Researcher: An arginine sits on a strand near the start of our target, the OmpA-like domain of the putative flagellar export/assembly protein LafU from Escherichia coli. The binder is a nanobody, numbered sequentially along its chain.

Target: LRVLIKDDQNRNMFERGSAQIMPFFKTLLVELAPVFDSLDNKIIITGHTDAMAYKNNIYNNWNLSGDRALSARRVLEEAGMPEDKVMQVSAMADQMLLDAKNPQSAGNRRIEIMVLTKS

Starting nanobody: ELQLVESGGGLVQAGGSLTVSCAASGRISGIIYIGWSRQAPGKERELVAGILLGIIEIYADTVKGRFTISRDNAKNTLYLQMNSLKPEDTAMYYCAAEVQGPGGDTKEYWGQGTQVTVSG

How do they meet?

Modeller: The binder's CDR2 pairs backbone to backbone with that arginine, R2, and with target L4, while its isoleucines touch nearby nonpolar residues. Every statement about binding comes from a prediction of the interface, and the structures too are computed, not measured.

Researcher: What happens in the first trial, with binder mutations I55Q and Y59I?

Modeller: I55 rests on target L28, and Y59 makes the backbone hydrogen bond to target R2. The pair is predicted to impair binding severely, leaving no reliable pose. Glutamine may suit the greasy patch poorly, though losing the aromatic ring could also matter.

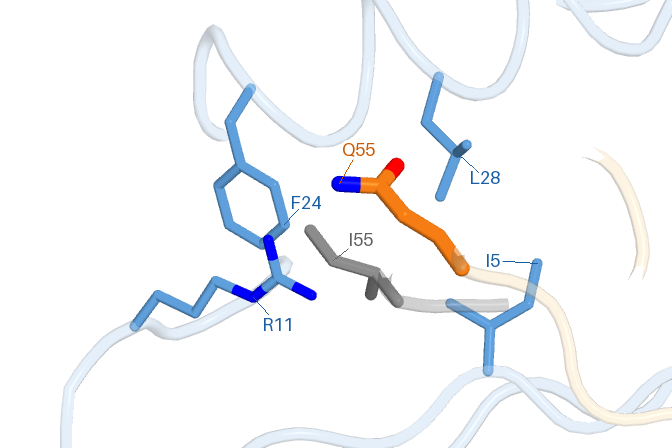
I55Q, with the old side chain gray, the new one orange, and target I5, R11, F24 and L28 blue. These views use one predicted model apiece and draw its polar contacts as dashes; the description keeps to bonds found in a majority of the models.

Researcher: And L53G with I56V?

Modeller: L53 grazes target E31, while I56 sits against target I5 and L32. Predicted binding is greatly impaired, and the binder's placement becomes uncertain. Both mutations remove nonpolar bulk, and glycine may also loosen CDR2.

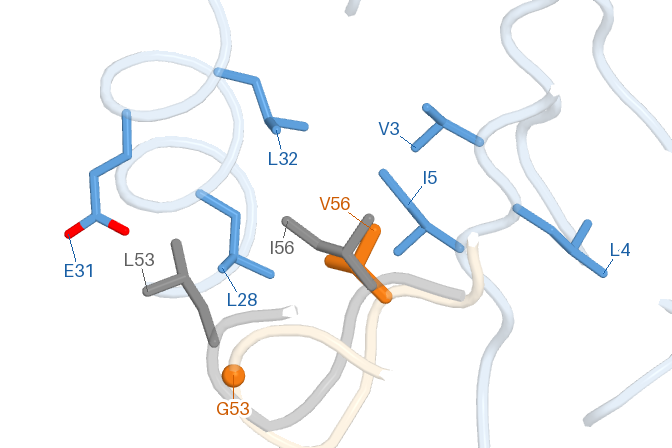
L53G and I56V near target I5, L28, E31 and L32.

Researcher: What about I55E and I56H?

Modeller: These isoleucines together cover target I5, L28 and L32. Replacing them is predicted to impair binding sharply. No dependable pose emerges, plausibly because charged or polar groups are costly to bury there.

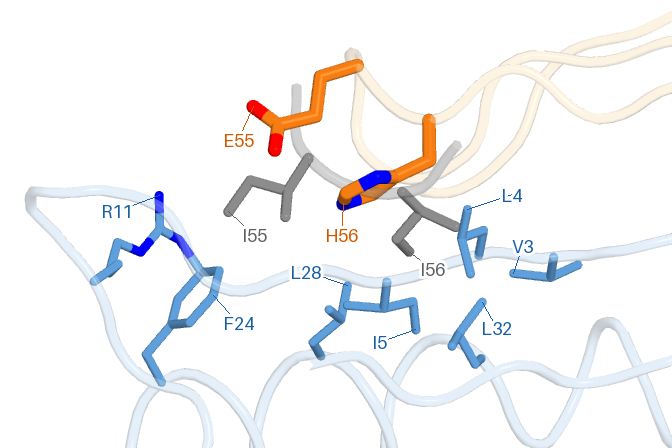
I55E and I56H beside target I5, F24, L28 and L32.

Researcher: Suppose I55Q comes with I58D.

Modeller: I55 touches target L28, and I58 touches target L1. Modelled binding is heavily impaired, with no trustworthy pose. Hydrophobic contact is probably lost at both positions, though their shares cannot be separated.

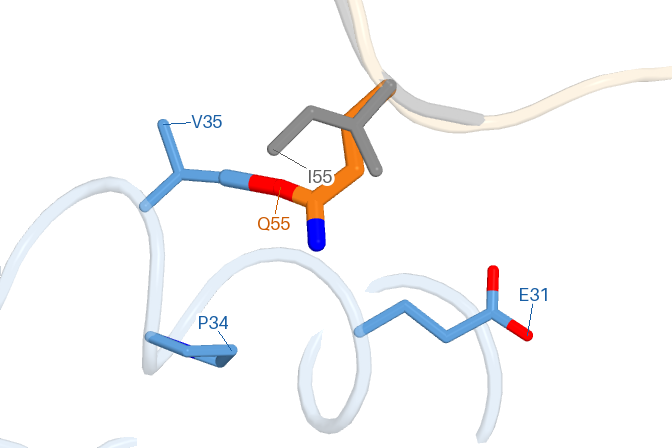
I55Q with target E31, P34 and V35, the old binder laid onto the new pose.

Researcher: How do I56F and Y59F fare?

Modeller: I56 lies between target I5 and L32, and Y59 pairs with target R2. The mutations are predicted to impair binding badly, leaving the pose unresolved. Phenylalanine may be too bulky at 56, or the tyrosine hydroxyl may matter.

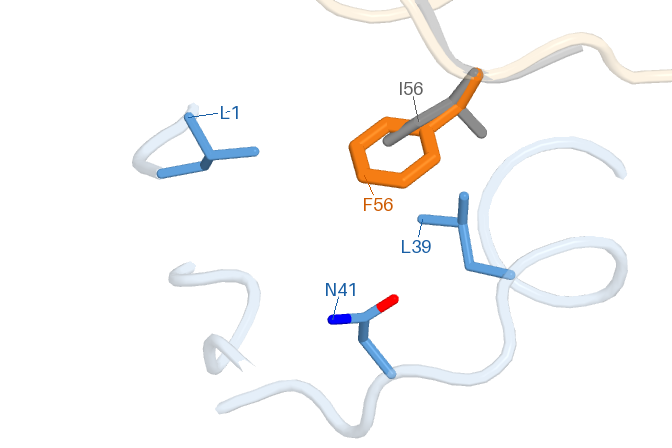
I56F with target L1, L39 and N41, the old binder overlaid on the new pose.

Researcher: What do L53F and I58L do?

Modeller: L53 only brushes target E31, and I58 leans on target L1. Together the mutations are predicted to improve binding, so this becomes the current lead. F53 now lies against E31, and L58 shifts to target V3. The ring may reach the helix better, and leucine may fit the strand better, but neither earns the credit alone.

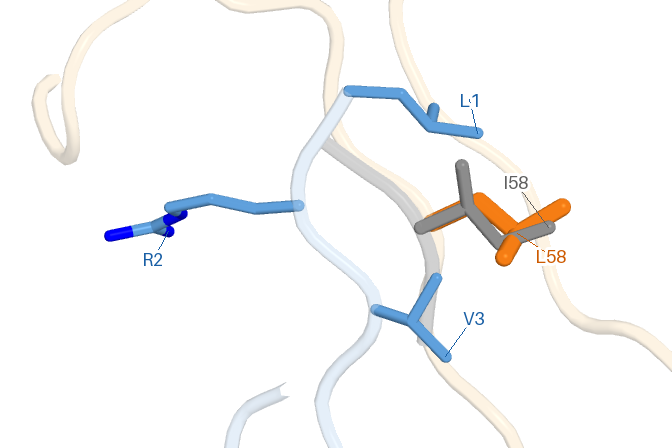
I58L beside target L1, R2 and V3.

Researcher: From there, E57R and L58W?

Modeller: E57 touches target L4, bonds to its backbone and forms a salt bridge with target K6. L58 contacts target V3. The prediction is strongly impaired binding, without a credible pose. Arginine probably repels K6, and tryptophan may crowd the strand.

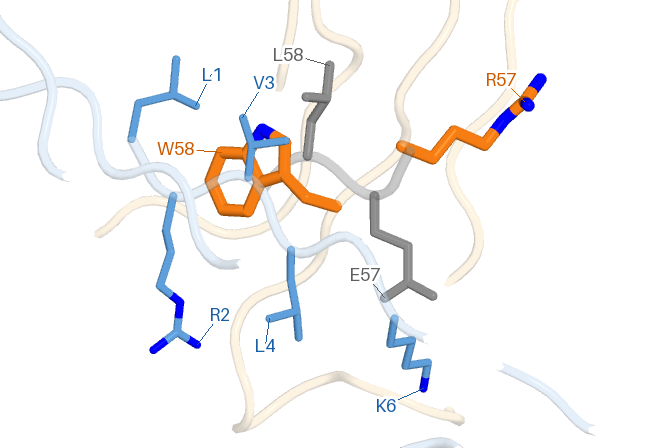
E57R and L58W along target V3, L4 and K6.

Researcher: And I56W with E57K?

Modeller: In the current lead, I56 nestles among target I5, L28 and L32, while E57 engages target L4 and K6. This trial is predicted to impair binding severely. The pose is uncertain, but an oversized ring and a positive charge facing K6 are both plausible causes.

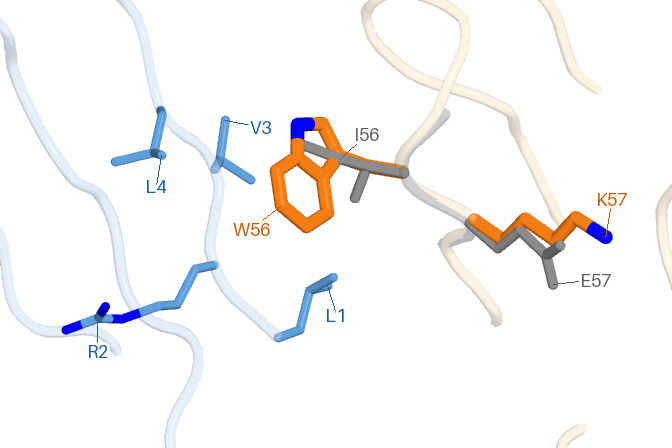
I56W and E57K with target L1, R2, V3 and L4, the old binder laid onto the new pose.

Researcher: What follows from L58Y and Y59W?

Modeller: L58 meets target V3, and Y59 bonds to target R2. Binding is expected to be greatly impaired, and no clear arrangement appears. The larger rings may disrupt the backbone pairing.

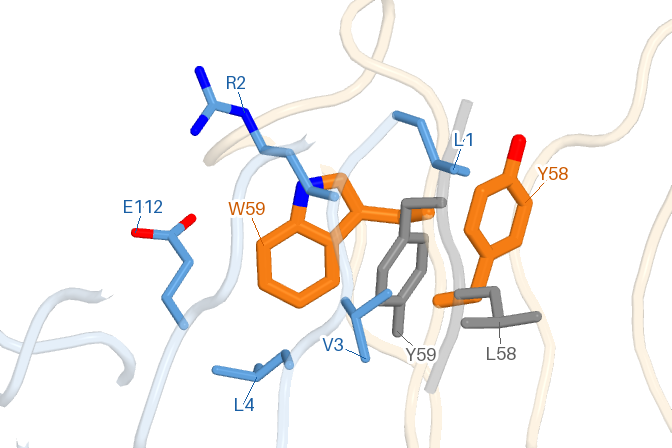
L58Y and Y59W near target R2, V3, L4 and E112.

Researcher: How about F53K and L58D?

Modeller: F53 lies on target E31, and L58 on target V3. The new charges are predicted to impair binding drastically, with no reliable placement. Lysine could in principle pair with E31, but lost nonpolar contact may outweigh any such gain.

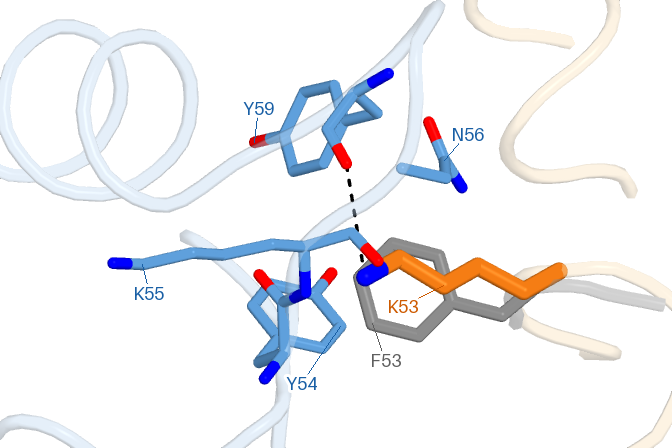
F53K with target Y54, K55, N56 and Y59, the old binder overlaid on the new pose.

Researcher: And L58I with Y59D?

Modeller: L58 touches target V3, and binder Y59 holds the backbone of target R2. Predicted binding is severely impaired. Yet I58 returns to target L1, and D59 keeps the backbone bond while adding packing and a salt bridge with R2. These contacts do not explain the loss. Since isoleucine is the starting residue at 58, removing tyrosine is the likelier cause.

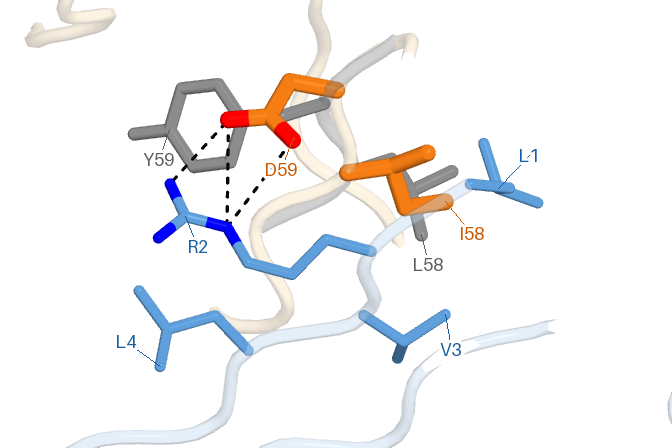
L58I and Y59D along target L1, R2, V3 and L4.

Researcher: What about I56V with E98K?

Modeller: I56 contacts target I5, L28 and L32, whereas E98, in CDR3, has no lasting target contact. The combination is predicted to improve binding, and both mutations join the current lead. V56 keeps the same partners, K98 gains none, and binder F53 now also reaches target L28. Valine may let the ring settle closer, although the charge change could contribute. This points suspicion at L53G in the earlier trial with I56V, albeit in a different background.

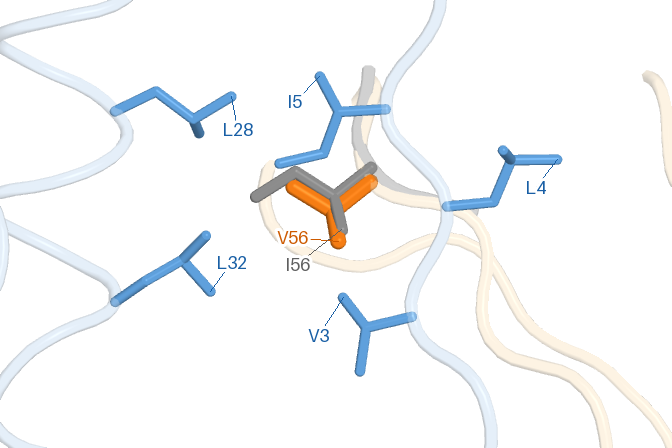
I56V among target I5, L28 and L32.

Researcher: How do L52V and E57W turn out?

Modeller: L52 skims target L32, and E57 holds target L4 and K6. The pair is predicted to impair binding greatly, and no firm pose remains. Loss of the salt bridge would fit every replacement of E57, though each comes with another mutation.

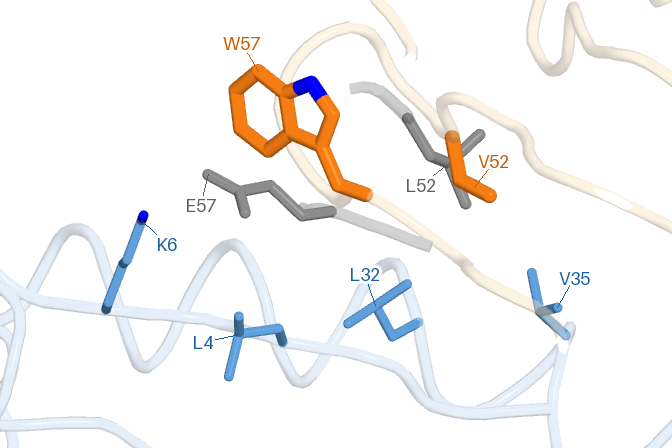
L52V and E57W near target L4, K6, L32 and V35.

Researcher: And G30S with T106E?

Modeller: Neither G30 in CDR1 nor T106 in CDR3 touches the target consistently. The mutations are predicted to improve binding slightly, and both are kept. The new residues make no stable contact either, but framework D61 and K64 gain salt bridges with target R2 and E112, respectively. Any effect is presumably indirect.

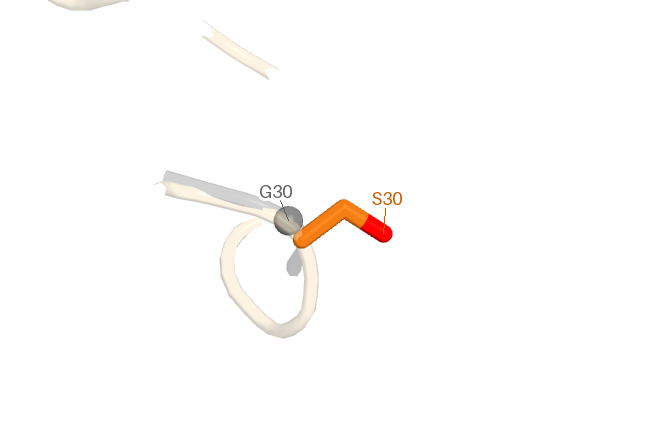
G30S, with no target residue close enough to draw.

Researcher: Which design is best overall?

Modeller: The one carrying G30S, L53F, I56V, I58L, E98K and T106E. It is predicted to bind far better than the start, with a confidently modelled interface.

Its sequence is: ELQLVESGGGLVQAGGSLTVSCAASGRISSIIYIGWSRQAPGKERELVAGILFGIVELYADTVKGRFTISRDNAKNTLYLQMNSLKPEDTAMYYCAAKVQGPGGDEKEYWGQGTQVTVSG

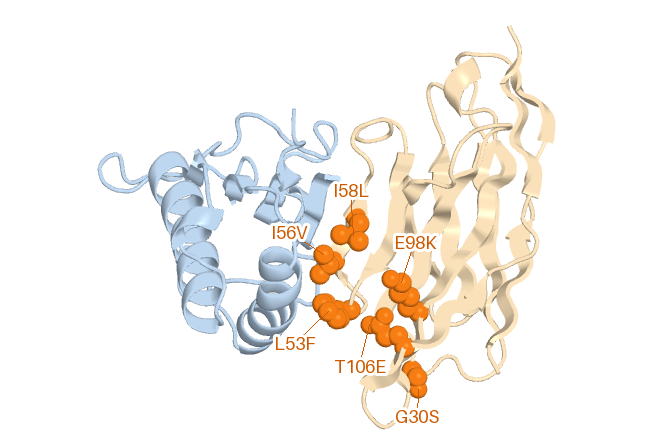
The final complex, with the target pale blue, the binder pale orange and side chains that differ from the start as orange spheres.

Researcher: So what does this target want from a binder?

Modeller: The predictions favor a CDR2 that pairs with the target strand and covers the neighbouring helix with nonpolar side chains. On the helix side, that means phenylalanine at 53 against target L28, E31 and L32, isoleucine at 55 against target R11, F24 and L28, and a compact branched residue at 56 among target I5, L28 and L32.

Along the strand, they favor glutamate at 57 for target L4 and K6, leucine at 58 for target V3, and tyrosine at 59 for target R2 and L4, supported by salt bridges from binder D61 and K64.

Because mutations come in pairs, individual preferences remain inferences. Still, the predictions argue against glycine or lysine at 53, polar residues at 55, 56 and 58, large rings at 56 through 58, positive charge at 57, and replacing binder Y59.